Interviewer: The target is Endoribonuclease EndoA from Achromobacter: MSSAVFPQPRRGEIYWADLNPVIGSEQGNRRPVLIVGPDALNHIAANNTVITLPITSKGKEDRLTLWVQADGAKGYAVLNQVRTLDKRRLQSLAGSVDPAQLTEILTRLRQIFS

The starting minibinder is: GEKIFLEALLFLQAGAIVLKEYPEELSDSDKRELIRFMKDLVKLLKKKAKKKKGKKAKEIEKLFKLAESFEDLDEEFLEKLLEIIENIFQ

Folding the sequences together gives this model.
Amino acid sequence: MSSAVFPQPRRGEIYWADLNPVIGSEQGNRRPVLIVGPDALNHIAANNTVITLPITSKGKEDRLTLWVQADGAKGYAVLNQVRTLDKRRLQSLAGSVDPAQLTEILTRLRQIFS
Amino acid sequence: GEKIFLEALLFLQAGAIVLKEYPEELSDSDKRELIRFMKDLVKLLKKKAKKKKGKKAKEIEKLFKLAESFEDLDEEFLEKLLEIIENIFQ
């Protein structure tokens, strides 16, 4: 293998991501994240930035969290912890939330933003 | 509060860079979606703004005034937006 190919994320996908301070460190801070940024940001090769929500197994559904599920990951998306990540931090695709769930997530984010 | 305010600025910056530097890579629907997202970010920034002191407060006020004309997202608007955001982060 001559070089790694970065994933090309789509809005609504859940990825396992390396959240260690240094990309590729062995500290084990690997967590699922949900891609919520517009695909206009996700698909530009010169743009390394994706917008994500962390997913946690610890919590309950409330105003700031929403249960999400895909084939390879599930948990509470933490709406007020939306953050940018470098695409290189995305490791493996865990699946996609269905379209109705994505619509609800984006609606809730708009409510927090407005 | 403070964390989401700073992240919203980063999201706004990323959107502005893409619209300014890579417009040919965006479909019309992608542009509309991105612009709507950026408008929502500015509303959040207005709603969650805390009193800021000195230079940051002046730059944040410029951001809110610029947002009043957000429907005219031309290159000059995007340049002003990016300059304001950069000054906030300094």
């Amino acid at each position: 293998m001559s070089s790694a190919v970065f994933p090309q994320p789509r809005r609504g996908e859940i990825y396992w991501a390396d959240l260690n301070p240094v990309i590729g460190s062995e500290q084990g801070n690997r967590r699922p994240v949900l891609i919520v940024g517009p695909d206009a940001l996700n698909h530009i090769a010169a743009n390394n930035t994706v917008i994500t929500l962390p997913i946690t197994s610890k919590g309950k559904e409330d105003r700031l969290t929403l249960w999400v599920q895909a084939d390879g990951a599930k948990g509470y998306a933490v709406l007020n912890q939306v953050r940018t990540l470098d695409k290189r931090r995305l490791q493996s695709l865990a699946g996609s939330v269905d379209p109705a769930q994505l619509t609800e997530i984006l609606t809730r984010l708009r409510q927090i933003f407005s | 509060g403070e964390k989401i305010f700073l992240e919203a600025l980063l999201f706004l910056q990323a959107g502005a860079i893409v619209l300014k530097e890579y417009p040919e890579e965006l479909s019309d629907s992608d542009k509309r979606e991105l612009i709507r997202f950026m408008k929502d970010l500015v509303k959040l920034l207005k709603k969650k703004a805390k009193k800021k002191k000195g230079k940051k407060a002046k730059e944040i006020e410029k951001l809110f005034k610029l947002a009043e004309s957000f429907e005219d997202l031309d290159e000059e608007f995007l340049e002003k937006l990016l300059e304001i955001i950069e000054n906030i982060f300094q």

Designer: Every structure and every effect on binding here comes from computation rather than experiment.

Interviewer: Is R36Y an improvement or a regression over the starting binder?

Designer: A predicted regression. R36, on the binder's second helix, lies against the target's R110 despite their like charges. Tyrosine removes that repulsion, yet the complex can no longer be modelled reliably, perhaps because a rigid ring fits less easily than a flexible chain. The starting binder remains the template, our best design so far.

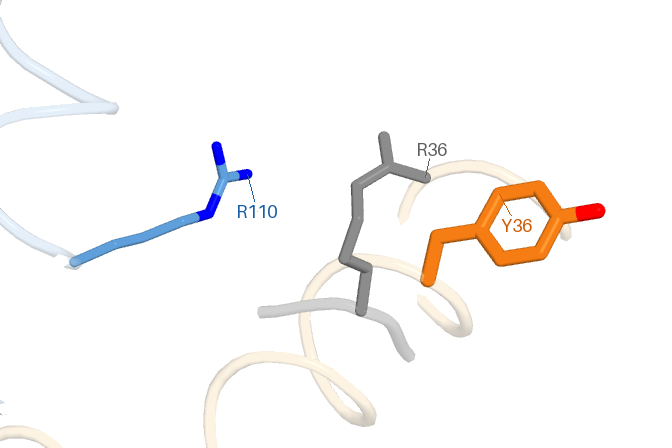
R36Y beside the target's R110, with the old side chain gray, the new one orange and target residues blue. The close-ups each come from a single predicted structure, whose polar contacts are dashed; some don't hold up in repeat predictions, and the text doesn't count them.

Interviewer: Compare the A14I and L44A design with the template. Which binds more tightly?

Designer: The new design, by prediction, so it becomes the template. On helix 1, A14 only grazes the target's L41, whereas isoleucine rests against both L41 and T49, plausibly burying more nonpolar surface. On helix 2, alanine keeps leucine's contact with the target's F113. Neither replacement can take the credit alone.

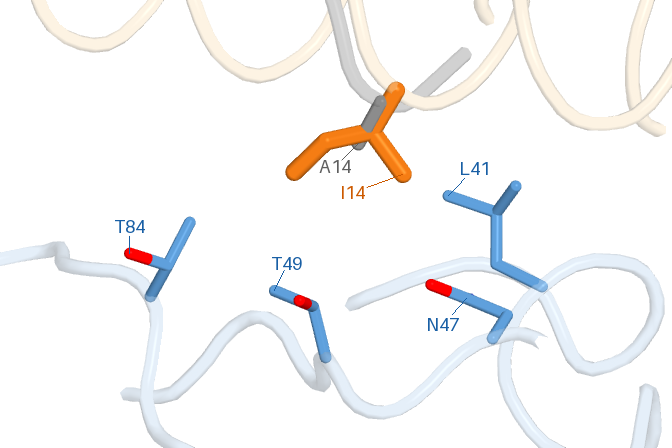
A14I with the target's L41, N47, T49 and T84.

Interviewer: Do I14A and L34V disrupt association with the target?

Designer: Yes, association is predicted to suffer, and no dependable binding arrangement emerges. The binder's I14 and L34 reach the target's L41 from different helices, so shortening both probably leaves it poorly covered. The template stays.

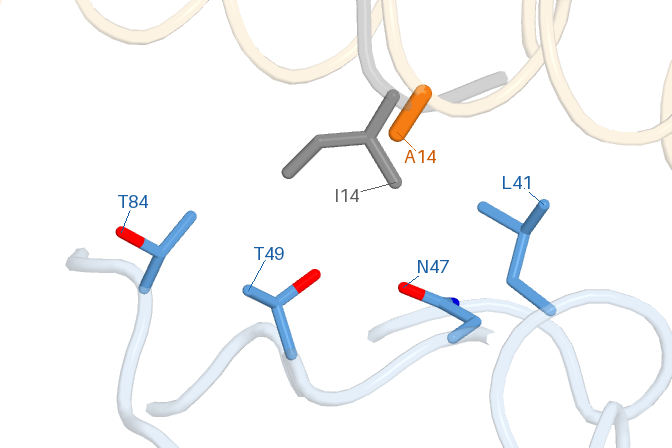
I14A with the target's L41, N47, T49 and T84.

Interviewer: How does A8G change binding?

Designer: It erodes predicted binding, so we keep alanine. A8, on helix 1, touches the target's F113, and with glycine the binder's placement becomes uncertain. Losing the methyl group may both remove that contact and loosen the helix.

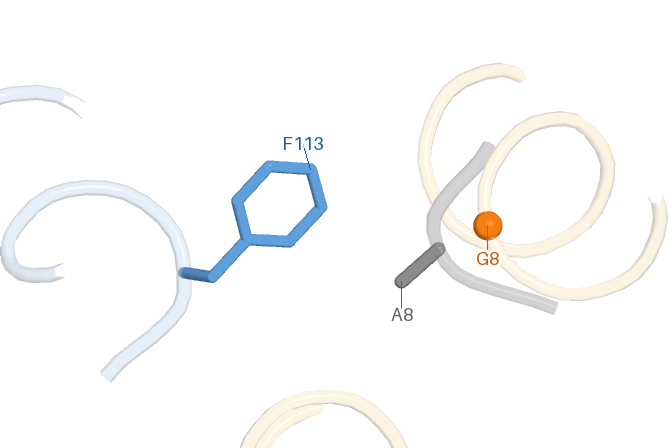
A8G beside the target's F113.

Interviewer: Do L10I and A44D make a stronger binder or a weaker one?

Designer: A weaker one in the prediction, without a trustworthy model of the complex, and both are dropped. L10, on helix 1, meets the target's T84, and isoleucine's branching may suit the helix less well. Aspartate puts a charge where the binder's A44 meets the target's nonpolar F113. Either could be responsible.

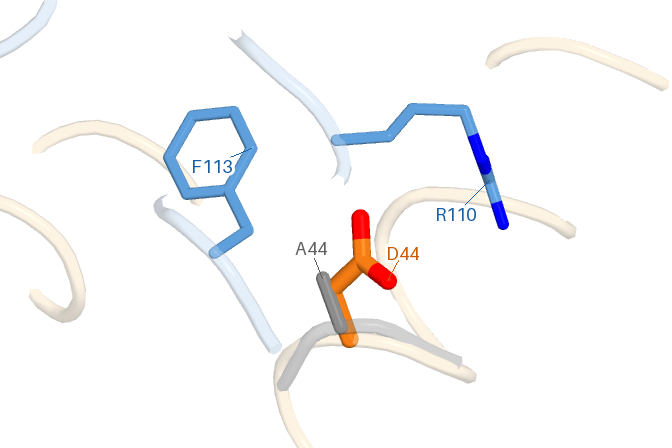
A44D with the target's R110 and F113.

Interviewer: If we introduce E2M and F11Q, should we expect improvement?

Designer: Yes, improvement is expected, and this becomes the template. Position 2, early in helix 1, makes no lasting target contact either way. F11, further along, lies against the target's I51, V82, R83 and T84. Glutamine keeps only the I51 contact among these and adds a hydrogen bond to T84, to which the binder's E7 also gains hydrogen bonds. Those bonds may offset the lost ring, though the two replacements cannot be separated.

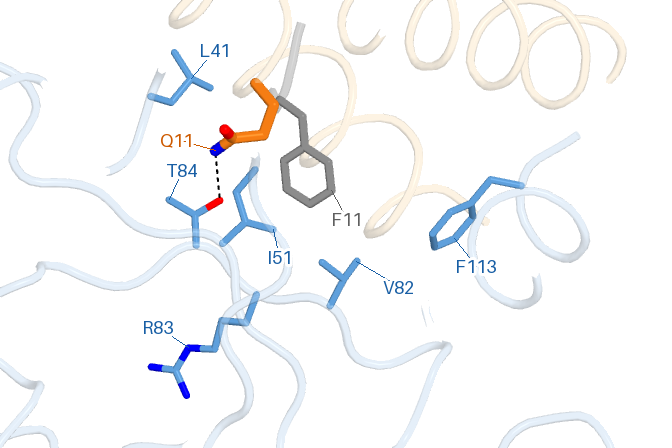
F11Q with the target's L41, I51, V82, R83, T84 and F113.

Interviewer: Are E33Q and R36K an improvement or a regression?

Designer: A computed regression, so the template holds. On helix 2, glutamine still touches the target's P38 but gives up E33's salt bridge to the target's R11 and its hydrogen bond to the D39 backbone. K36 makes no steady contact, and the binder's D40 loses its salt bridge to the target's R110. Losing two charge pairs may outweigh any relief from repulsion.

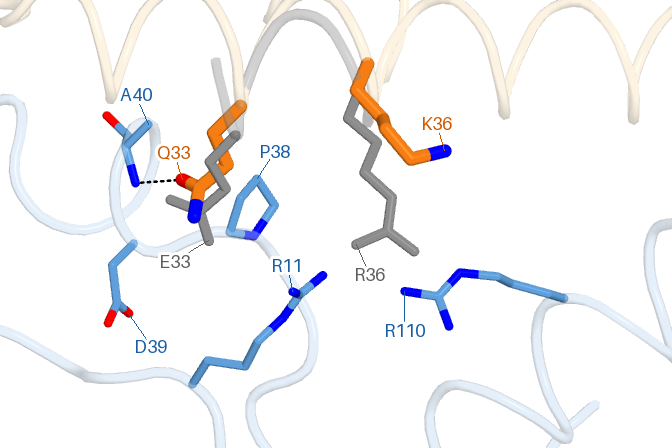
E33Q and R36K with the target's R11, P38, D39, A40 and R110.

Interviewer: Which binds more tightly, the template or a design with V18A and E33V?

Designer: Neither; they look equivalent in the prediction, and we keep the template. Alanine on helix 1 only skims the target's L41 and I44, which V18 contacts properly. V33 loses the salt bridge and backbone hydrogen bonds and just brushes the target's P38. New contacts elsewhere, including the binder's I14 with the target's L41, may compensate.

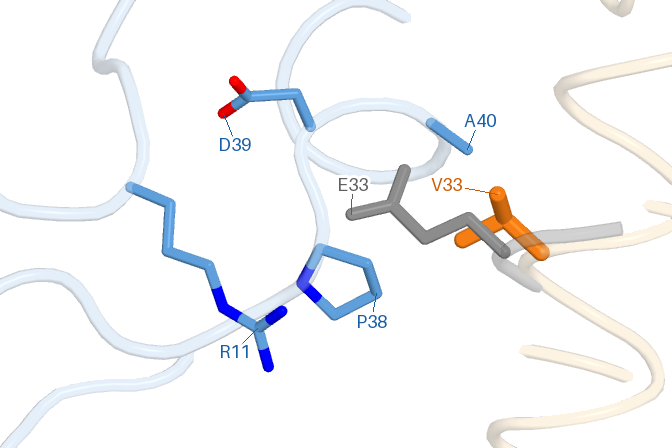
E33V with the target's R11, P38, D39 and A40.

Interviewer: Does E33Q alone disrupt association?

Designer: Yes, modelled association weakens, so glutamate stays. Glutamine retains the contact with the target's P38 and the backbone hydrogen bonds to D39 and A40, but being neutral it cannot form the salt bridge to R11. That suggests the charge helps, although the valine design shows it is not indispensable.

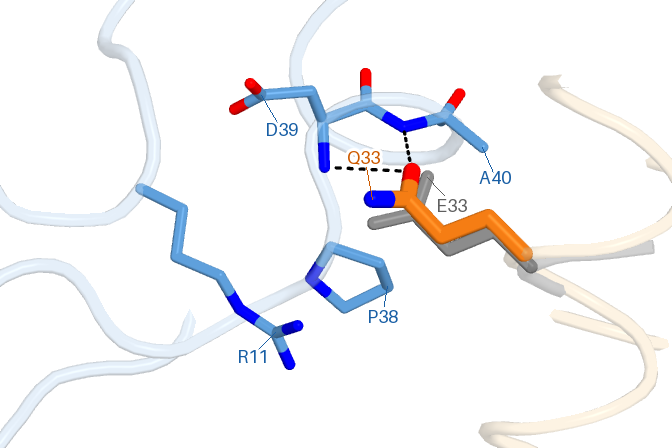
E33Q with the target's R11, P38, D39 and A40.

Interviewer: What do E7G and F37Y do to binding?

Designer: They erode predicted binding severely, leaving no credible docking, and neither is kept. Glycine on helix 1 removes the side chain that meets the target's R83 and hydrogen bonds to T84. On helix 2, F37 nestles among the target's P38, L41 and I51, where an added hydroxyl could be crowded or lack a partner.

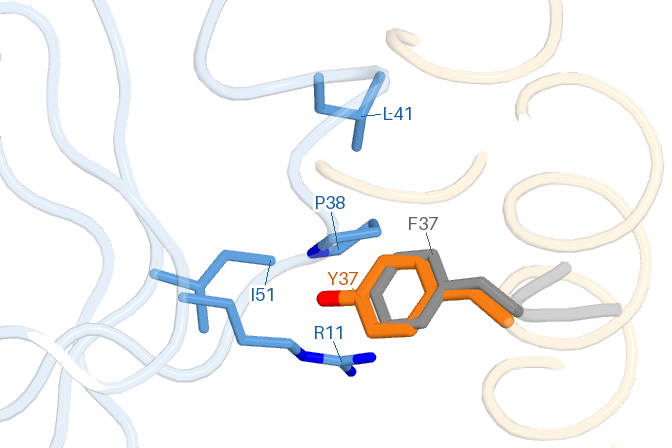
F37Y with the target's R11, P38, L41 and I51.

Interviewer: Is the Y22H design a stronger or a weaker binder?

Designer: Neither; it is predicted to bind equivalently, and tyrosine stays. In the loop after helix 1, Y22 touches the target's I44 and A46, while the smaller histidine reaches only A46. The binder's E25 and L26 pick up I44, perhaps making up the difference. The binder's E33 also loses its salt bridge without an overall penalty.

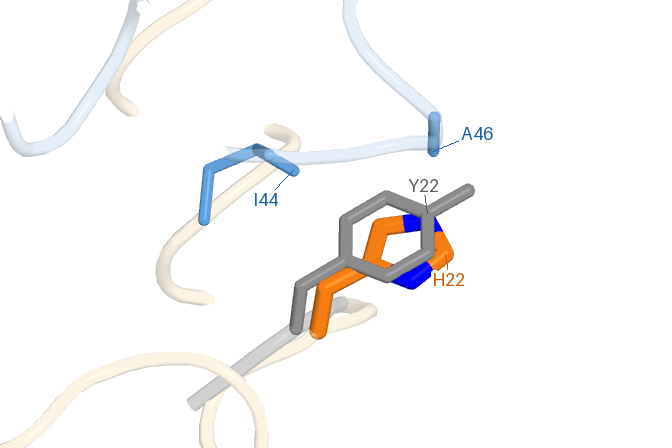
Y22H with the target's I44 and A46.

Interviewer: Should we expect improvement from L34F and F37A?

Designer: No, expect a steep decline, with no reliable model of the bound state. Both positions on helix 2 contact the target's L41. Alanine presumably leaves a gap where F37 also covers the target's P38 and I51, and a ring at 34 may crowd its neighbours without filling that gap. The template is unchanged.

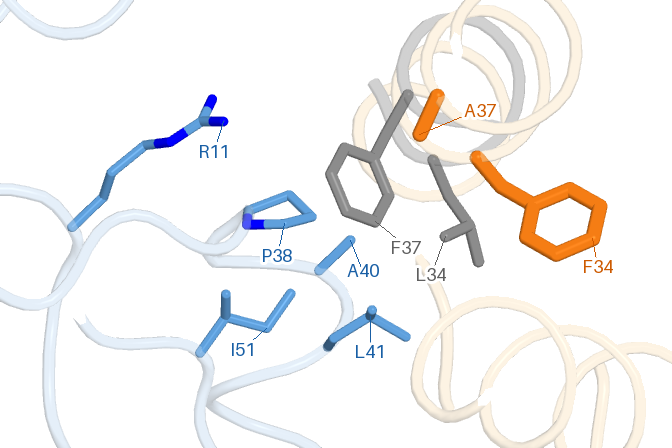
F37A and L34F, laid onto the earlier design's pose, with the target's R11, P38, A40, L41 and I51.

Interviewer: Are K3L and V18I an improvement or a regression?

Designer: A large predicted regression, and both are discarded. On helix 1, K3 has only a glancing contact with the target's V82, while V18 sits against the target's L41 and I44. Isoleucine may overfill that space, but the new complex is too uncertain to show it, and those contacts do little to explain so large a drop.

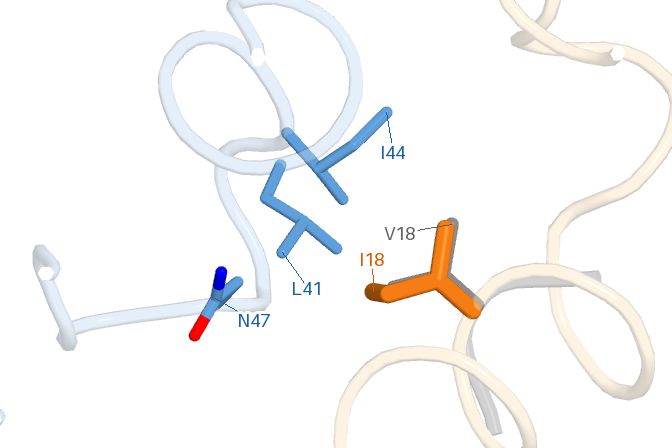
V18I with the target's L41, I44 and N47.

Interviewer: Compare V18W plus F37Y with the template. Which binds more tightly?

Designer: The template, by a wide computed margin, so it stays. The new design has no convincing placement. Tryptophan is far bulkier than the valine facing the target's L41 and I44, and tyrosine again brings a hydroxyl toward the target's nonpolar P38 and I51. Both are plausible causes.

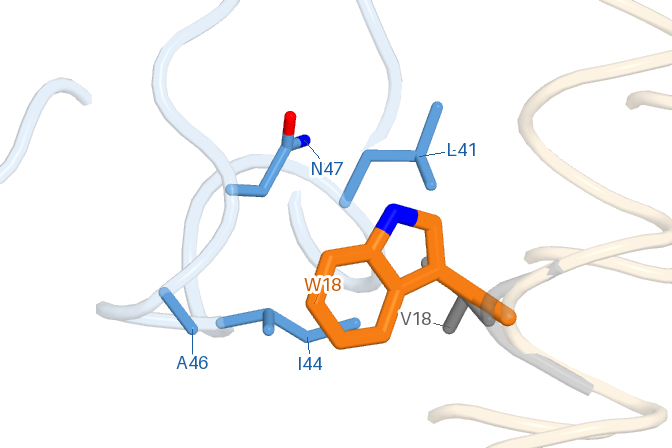
V18W with the target's L41, I44, A46 and N47.

Interviewer: Does E7Q disrupt association?

Designer: No, association is predicted to improve, giving a new template. Glutamine on helix 1 loses glutamate's contact with the target's R83, but keeps the hydrogen bonds to T84 and adds one to the V82 backbone. An amide can donate as well as accept hydrogen bonds, which probably suits this strand. The gain comes even though the binder's L10 and Q11 let go of T84.

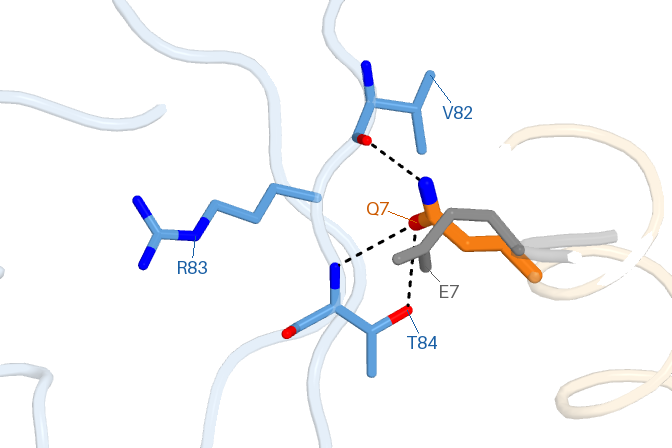
E7Q with the target's V82, R83 and T84.

Interviewer: How do G1S and K48A change binding?

Designer: They boost predicted binding, and both join the template. Neither the binder's first residue nor position 48, on helix 2, has a steady target contact before or after. The binder's K43 gains a contact with the target's S114, and its E33 loses a hydrogen bond to the target's D39 backbone. The contacts offer no clear explanation.

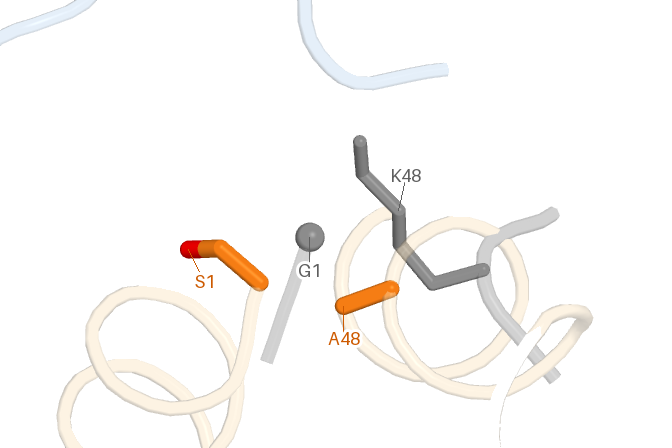
K48A and G1S, with no target residue close enough to be drawn.

Interviewer: Do K3Y and I4L give a stronger binder or a weaker one?

Designer: Neither; modelled binding is equivalent, so the template stands. On helix 1, tyrosine leans on the target's Q81 and hydrogen bonds to the V82 backbone, where lysine makes no lasting contact. Leucine keeps isoleucine's contact with the target's F113 and adds N80. However, the binder's Q7 loses its bond to V82 and its Q11 loses one to the target's T49, so gains and losses may cancel.

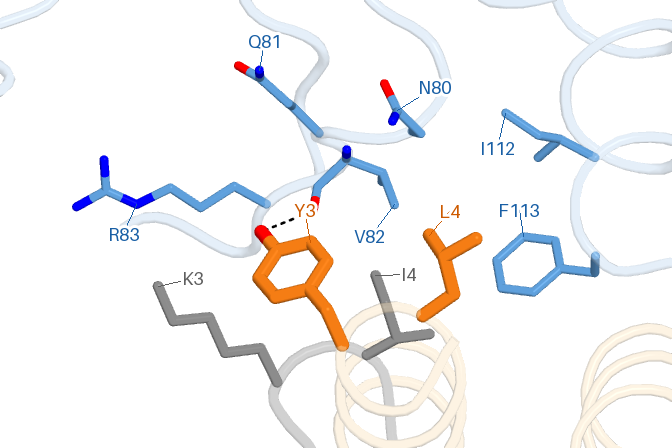
I4L and K3Y with the target's N80, Q81, V82, R83, I112 and F113.

Interviewer: If we combine K3Y, I4L, Q11F and F64Y, should we expect improvement?

Designer: Yes, improvement is expected, and all four are kept. Y3 makes the same contacts as just described, and L4 also reaches the target's I112. Q11 touches the target's I51 and hydrogen bonds to T49, whereas the restored phenylalanine spans I51, V82, R83, T84 and F113. The binder's Q7 loses its hydrogen bonds to the target, and position 64, on helix 3, has no steady contact either way. Broader nonpolar burial may explain the gain, but F64Y could contribute. Since an earlier design improves while losing F11, the ring's value may depend on its neighbours.

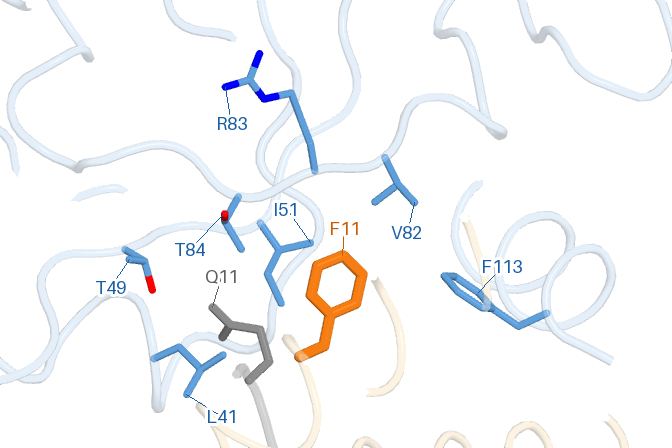
Q11F with the target's L41, T49, I51, V82, R83, T84 and F113.

Interviewer: Which design is best overall?

Designer: That last one, which is predicted to bind far better than the start and has a confidently modelled interface. It carries G1S, E2M, K3Y, I4L, E7Q, A14I, L44A, K48A and F64Y, and its sequence is: SMYLFLQALLFLQIGAIVLKEYPEELSDSDKRELIRFMKDLVKALKKAAKKKKGKKAKEIEKLYKLAESFEDLDEEFLEKLLEIIENIFQ

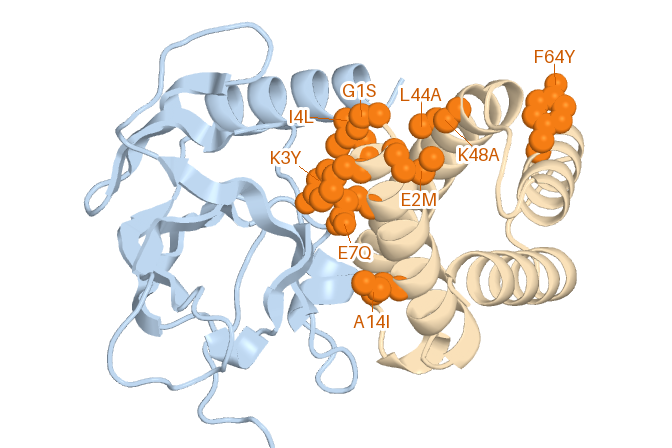
The whole final complex, with the target pale blue, the binder pale orange and side chains that differ from the start as orange spheres.

Interviewer: What does this target want from a binder?

Designer: The predictions favor nonpolar cover over the target's P38, L41 and I51, supplied by the binder's F11, I14, V18, L34 and F37. They favor leucine at 4 and alanines at 8 and 44 around the target's F113. Along the target's Q81 to T84, they support either glutamines at 7 and 11 making hydrogen bonds or, in the best design, Y3 and F11 alongside L10. Glutamate at 33 is preferred to glutamine opposite the target's R11, while position 22 accepts either ring tried.

They argue against glycine at 8 and tyrosine at 36. With less certainty, because these replacements come in pairs, they also disfavor changing L34 or F37, enlarging V18, and placing glycine at 7 or aspartate at 44.